# Shaping an antibody against a Carboxylicivirga T9SS sorting domain

The target is a T9SS type A sorting domain-containing protein from Carboxylicivirga, possibly just one domain of it: MVTLTGVSTLATNLSNEDLYKSLKVYPNPVINEMTIDITNDMAKQIRVFNSTGRIVKAFVQSNELNSIPMGDLPQGIYFLQIKLESSDTTLTRKIVKR

The starting antibody Fv has heavy (HC) and light (LC) chains, each numbered sequentially: VH: QVQLVQSGAEVKKPGSSVKVSCKASGGIFSHHAYSWVRQAPGQGLEWMGGIMLIFDFANYAQKFQGRVTITADESTSTAYMELSSLRSEDTAVYYCARLEGGIVGLEFWGQGTLVTVSS VL: DIVMTQSPDSLAVSLGERATINCKSSQSLYYSEYGRDGLAWYQQKPGQPPKLLIYWAKKRASGVPDRFSGSGSGTDFTLTISSLQAEDVAVYYCQQDDDSSITFGQGTKVEIK

Computed backbone of the complex, before any changes:
Amino acid sequence: MVTLTGVSTLATNLSNEDLYKSLKVYPNPVINEMTIDITNDMAKQIRVFNSTGRIVKAFVQSNELNSIPMGDLPQGIYFLQIKLESSDTTLTRKIVKR
Amino acid sequence: QVQLVQSGAEVKKPGSSVKVSCKASGGIFSHHAYSWVRQAPGQGLEWMGGIMLIFDFANYAQKFQGRVTITADESTSTAYMELSSLRSEDTAVYYCARLEGGIVGLEFWGQGTLVTVSS
Amino acid sequence: DIVMTQSPDSLAVSLGERATINCKSSQSLYYSEYGRDGLAWYQQKPGQPPKLLIYWAKKRASGVPDRFSGSGSGTDFTLTISSLQAEDVAVYYCQQDDDSSITFGQGTKVEIK
């Protein structure tokens, strides 16, 4: 079957810059909730790290989760890590929590 | 198995700098965060800072901001802590430790490096 | 920075008796989403690096004897050694890393009475 080749070729043609732009996270700075918006893909894993490297939020299967509550976290710098379903690619963002 | 092996003891004069190494084995070096913790003789534990290799981000305790630099060399799987403008009160055992992001706590520790600052 | 305050500074307990160490944080360490507190306990014997005993306030690390237990939530936490053994003579530290920094309590020295 040719369907697998067509899908794989399309998925593997994305540049690192295109993959970076496929993820939008807002607002940043965030107070209460941040929105995760991924173009034509799903996250299989989402993690939020504090500035010392500890995981403070962790989620799997995010197609129904499009926002992350941040209101319970202290002010500071956080890092969002998202592992994509289709490409096994990891994307990261620096998050400022107010 | 995880091992953190630190460089040997050093004797330093006031005003100089020291750079302590921490060679890590076990797992993928760049996937972890490494912290530096010191302990002056008869005193408690004091976090100095750490580095998150995944995010290329170093973070420092406010007390040491401006005097400490934490770096890593992925090719040798080695983290470094450099402390400048040494004073006698910087005499301490310096530990590296690996933070496991899924827990609260520093699970793996190096053996410690005694740094003595004296004239 | 979050300030971690332990009490007492030292504690003498007879062999086989209960030892209780308290730790207070200047801010809540509770994560309502996980139902857990971001607190760890360490044991340090002379000449050795610290050893992780308890993480998430209440979970024992691998290889830690059942006599060690953690309790508490929010800002008030307790490490309990239910039946003190000779090898438990050490300094014990609590630790948080919820903030932009890692901070330790000042330590509690446990001795045999």

Every structure and binding effect described here is a computational prediction, not a measurement.

## The loops around target Arg54

The first variant combines HC Leu99→Met, HC Gly101→Pro, LC Tyr34→Trp and LC Asp98→Gly. The prediction is that it weakens binding.

HC Pro101 loses glycine's backbone hydrogen bond with target Ile55. LC Trp34 still lies against target Val56 and Lys57, but drops tyrosine's bond to the Ala58 backbone. Target Arg54 loses both its packing with HC position 99 and its salt bridge with LC Asp98. Any of these losses could matter.

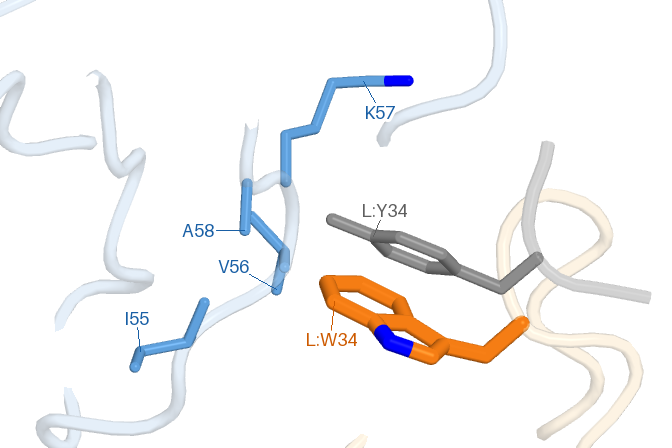
LC Tyr34→Trp beside target Val56, Lys57 and Ala58, with the old side chain gray, the new one orange and the target's residues blue. Here and below, any dashes link polar atoms that lie close in one sampled model; the text follows the consensus of the predictions, so the two can differ.

Next come HC Leu99→Glu, HC Gly102→Ala, LC Asp98→Asn and LC Asp99→His. The computed outcome for engagement of the target is a large loss. The variant has no reliable bound structure, so the cause is uncertain, though it again replaces a leucine and an acid that meet target Arg54.

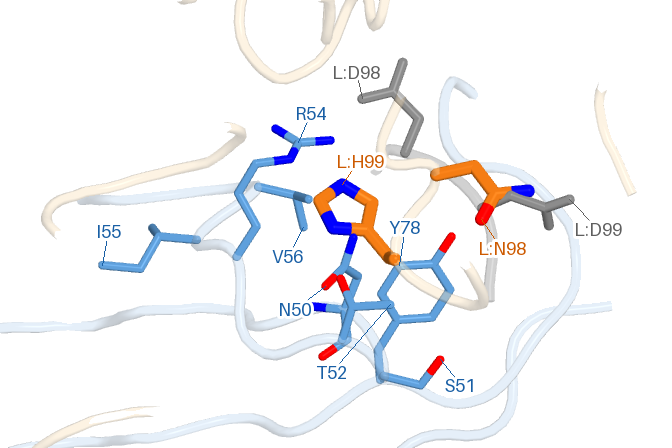
LC Asp99→His and Asp98→Asn, overlaid on the earlier pose near target Asn50, Arg54 and Tyr78.

With LC Trp56→His alone, the complex is predicted to be less tight than with the running best, still the starting design. Tryptophan only grazes target Arg54, and histidine makes no lasting contact. The effect may be indirect, since the salt bridge from LC Asp98 to target Arg54 disappears and nearby hydrogen bonds rearrange.

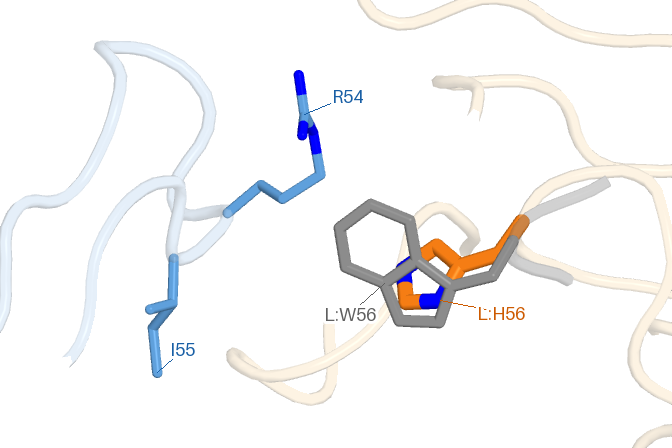
LC Trp56→His near target Arg54 and Ile55.

## Target Ser51 and the neighboring strands

HC Met52→Ser, HC Phe55→Leu, LC Tyr31→Trp and LC Trp56→Gly together are expected to weaken binding greatly. In the running best, HC Met52 and Phe55 both rest on target Phe79, and the phenylalanine also reaches target Phe49, Gln81 and Thr92. Smaller side chains may cover this largely hydrophobic patch poorly, but there is no dependable pose to check.

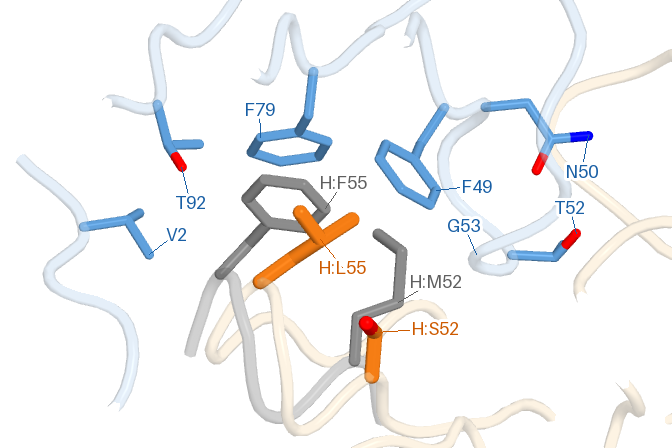
HC Phe55→Leu and Met52→Ser near target Phe49, Gly53 and Phe79.

For HC Ile54→Tyr, HC Gly101→Phe, LC Tyr34→Val and LC Asp97→Tyr, the modelled outcome is a steep loss. The variant cannot be placed on the target with confidence. One suspect among the four is LC Tyr97, whose neutral ring cannot reproduce aspartate's salt bridge with target Arg54.

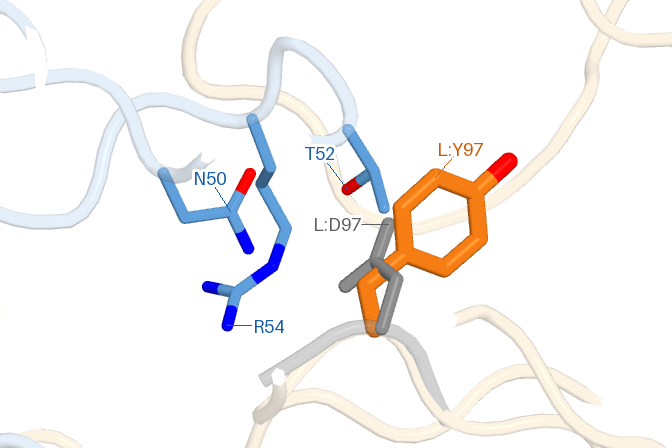
LC Asp97→Tyr, overlaid on the earlier pose beside target Asn50, Thr52 and Arg54.

The HC Asn59→Leu variant is predicted to bind far less tightly than the running best. Asparagine makes two hydrogen bonds with target Ser51, one of them to its backbone. Leucine is similar in size and sits against target Ser51 and Thr52, but its side chain cannot hydrogen-bond. The LC Asp98 salt bridge also goes. Packing appears to be a poor substitute for a polar partner at this loop.

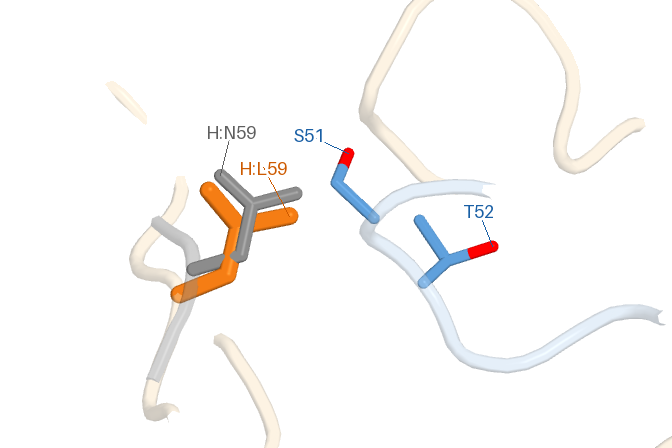
HC Asn59→Leu beside target Ser51 and Thr52.

Combining HC Met52→Thr, HC Phe57→Trp, LC Glu33→Trp and LC Asp97→Gln is expected to weaken binding sharply. The LC replacements remove the acids paired with target Lys57 and Arg54, while the HC replacements reshape two side chains touching target Ser51 and Phe79. No trustworthy pose emerges, and the effects cannot be separated.

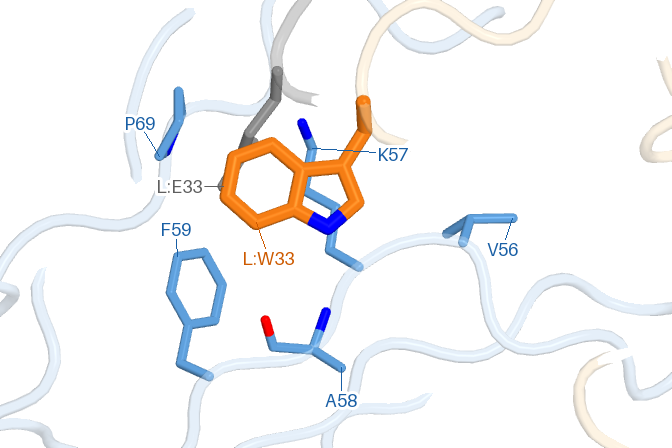
LC Glu33→Trp near target Lys57, Phe59 and Pro69.

## Along the target loop from Ser51 to Ile55

For HC Gly101→Phe by itself, the computed outcome is a loss. The ring gains contact with target Phe49 and Gly53, but the backbone hydrogen bond with target Ile55 breaks, and HC Met52 leaves target Thr52. Proline lost the same bond, which suggests that glycine's flexibility lets the two backbones meet.

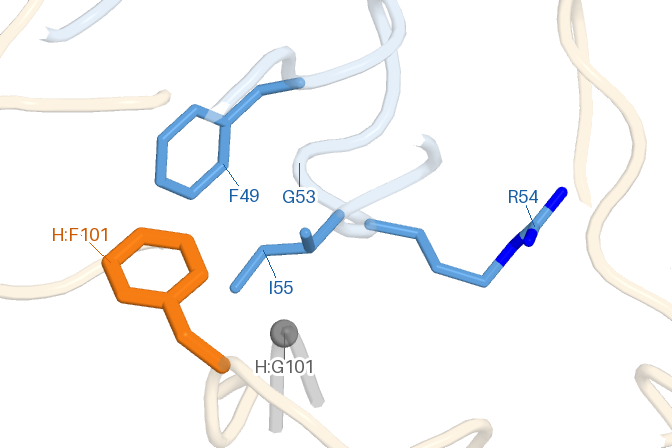
HC Gly101→Phe among target Phe49, Gly53 and Ile55.

LC Tyr31→Leu gives a complex modelled as less tight than the running best. Tyrosine hydrogen-bonds to target Arg54 and leans on both Arg54 and Val56, whereas leucine keeps only the arginine packing. That arginine also loses contact with HC Leu99 and LC Asp98. New contacts elsewhere, including those between LC Tyr34 and target Ile55, apparently do not compensate.

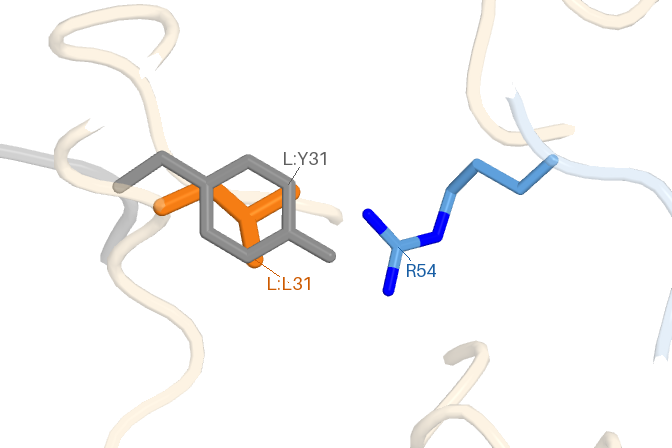
LC Tyr31→Leu beside target Arg54, with the old binder overlaid on the new pose.

HC Asn59→Thr is predicted to weaken binding. Threonine is polar, yet it only brushes target Ser51 and Thr52 and makes neither of asparagine's hydrogen bonds. Read alongside the larger loss with leucine, this suggests that the position needs the amide's reach and geometry as well as its polarity.

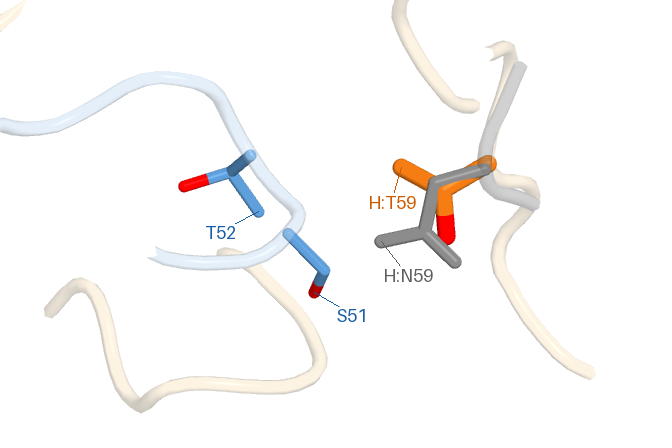
HC Asn59→Thr beside target Ser51 and Thr52.

With HC Asn59→Glu, LC Tyr34→Glu, LC Asp97→Val and LC Asp99→Trp, the computed result is a large drop in engagement. The new contacts are unknown because the pose is unreliable. The replacements do remove the amide bonded to target Ser51, the ring lying on target Val56 and an acid paired with target Arg54.

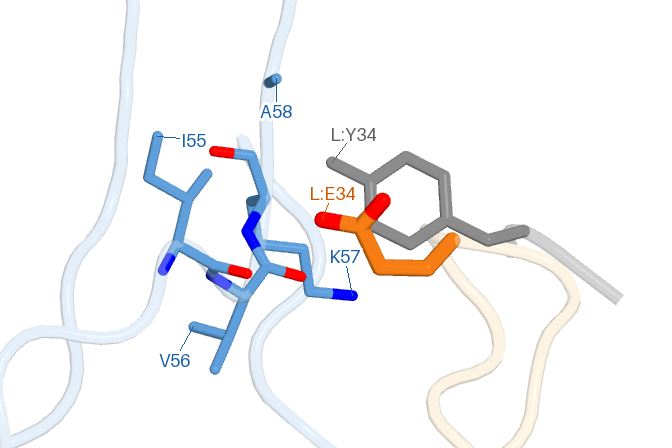
LC Tyr34→Glu, overlaid on the earlier pose along target Ile55 to Ala58.

The HC Gly102→Ser variant is predicted to bind more tightly than the running best. Glycine hardly reaches target Ile55, while serine settles against it. Elsewhere, HC Ala33 meets target Gly53, and the LC Glu33 backbone bonds to target Asp72.

There are costs: HC Asn59 trades one bond to target Ser51 for packing, HC Met52 leaves target Thr52, and LC Tyr31 lifts off target Arg54. Still, a small side chain seems to fill spare room without breaking the backbone bond of neighboring HC Gly101. This variant becomes the running best.

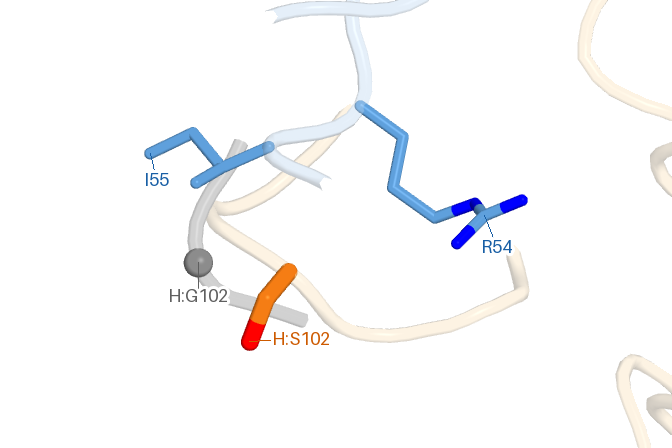
HC Gly102→Ser beside target Arg54 and Ile55.

## The light chain near target Asp72 and Tyr78

On that background, LC Ser32→Arg is expected to leave binding about the same. Both side chains only skim target Asp72, so the added positive charge yields no salt bridge. The backbone bond from LC Glu33 to that aspartate is lost at little apparent cost. The replacement is not kept.

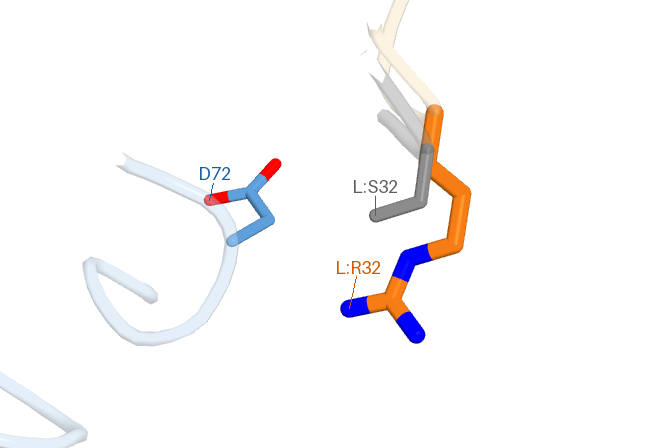
LC Ser32→Arg near target Asp72.

For HC Ile54→Met, LC Tyr31→Asp, LC Glu33→Ser and LC Asp99→His, the predicted outcome is an improvement. HC Met54 reaches target Phe49, a good hydrophobic partner, where isoleucine only grazed target Gln81 and Thr92. LC Asp31 forms a salt bridge with target Arg54, replacing a tyrosine that has no stable contact in the running best.

LC Ser33 gives up glutamate's salt bridge with target Lys57 but hydrogen-bonds to both Lys57 and Asp72, probably easing repulsion from the latter. At LC position 99, aspartate is by now well engaged. Histidine keeps its bonds to target Asn50 and the Ser51 backbone, still rests on Pro74 and Tyr78, and adds Val56, while losing the Arg54 salt bridge and the Tyr78 hydrogen bond. No single replacement can take the credit, and all four carry forward.

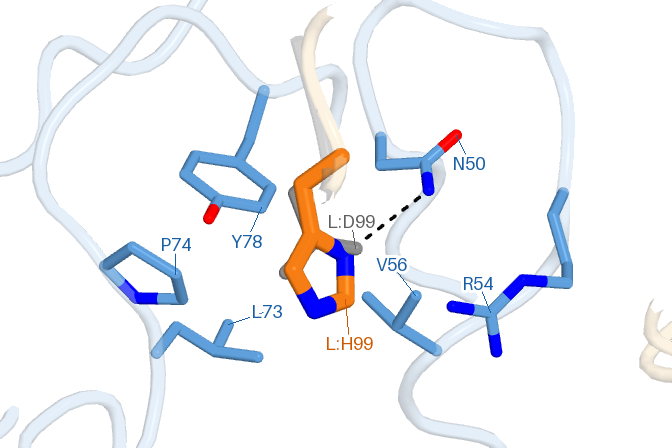
LC Asp99→His among target Asn50, Val56, Pro74 and Tyr78.

## HC CDR3 against target Arg54 and Ile55

The variant with HC Met54→Ile, Leu99→Arg, Ser102→Glu and Ile103→Arg is modelled as binding less tightly than the running best. HC Ile54 gives up the contact with target Phe49. HC Arg99 bonds to the target Thr52 backbone but puts a positive charge beside target Arg54, where leucine simply packed. HC Glu102 still touches target Ile55 and HC Arg103 stays peripheral, yet the HC Gly101 backbone bond is lost. Repulsion and lost contacts may both contribute.

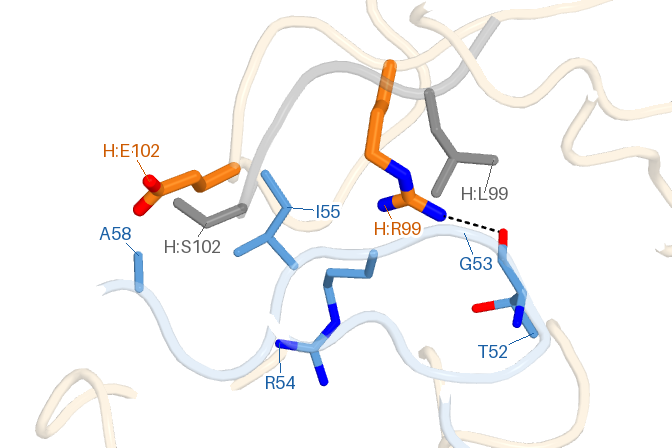
HC Leu99→Arg and Ser102→Glu near target Thr52, Arg54 and Ile55.

## The whole interface

The best design carries HC Ile54→Met and Gly102→Ser with LC Tyr31→Asp, Glu33→Ser and Asp99→His. It has a confidently modelled interface and is predicted to bind far better than the start.

Its sequence is: VH: QVQLVQSGAEVKKPGSSVKVSCKASGGIFSHHAYSWVRQAPGQGLEWMGGIMLMFDFANYAQKFQGRVTITADESTSTAYMELSSLRSEDTAVYYCARLEGSIVGLEFWGQGTLVTVSS VL: DIVMTQSPDSLAVSLGERATINCKSSQSLYDSSYGRDGLAWYQQKPGQPPKLLIYWAKKRASGVPDRFSGSGSGTDFTLTISSLQAEDVAVYYCQQDDHSSITFGQGTKVEIK

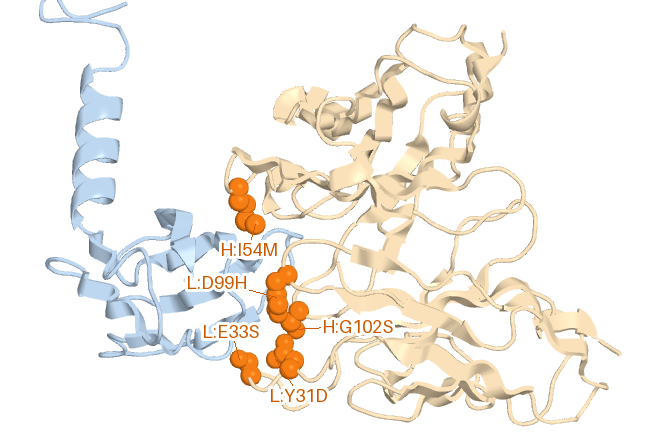
The final complex, with the target pale blue, the binder pale orange and the side chains that differ from the start as orange spheres.

The predictions favor acids at LC 31 and 97 around target Arg54, and sizeable hydrophobic side chains at HC 52, 54, 55 and 57 over target Phe49 and Phe79. They also favor a small polar residue at LC 33, tyrosine at LC 34 and histidine at LC 99, though all these preferences rest on combined replacements.

Single replacements give firmer support to asparagine at HC 59 for the target Ser51 backbone, glycine at HC 101 for the target Ile55 backbone, serine at HC 102 and tryptophan at LC 56. The predictions discourage trading those backbone hydrogen bonds for hydrophobic contact and, more tentatively, shrinking the hydrophobic cover or placing positive charge next to target Arg54.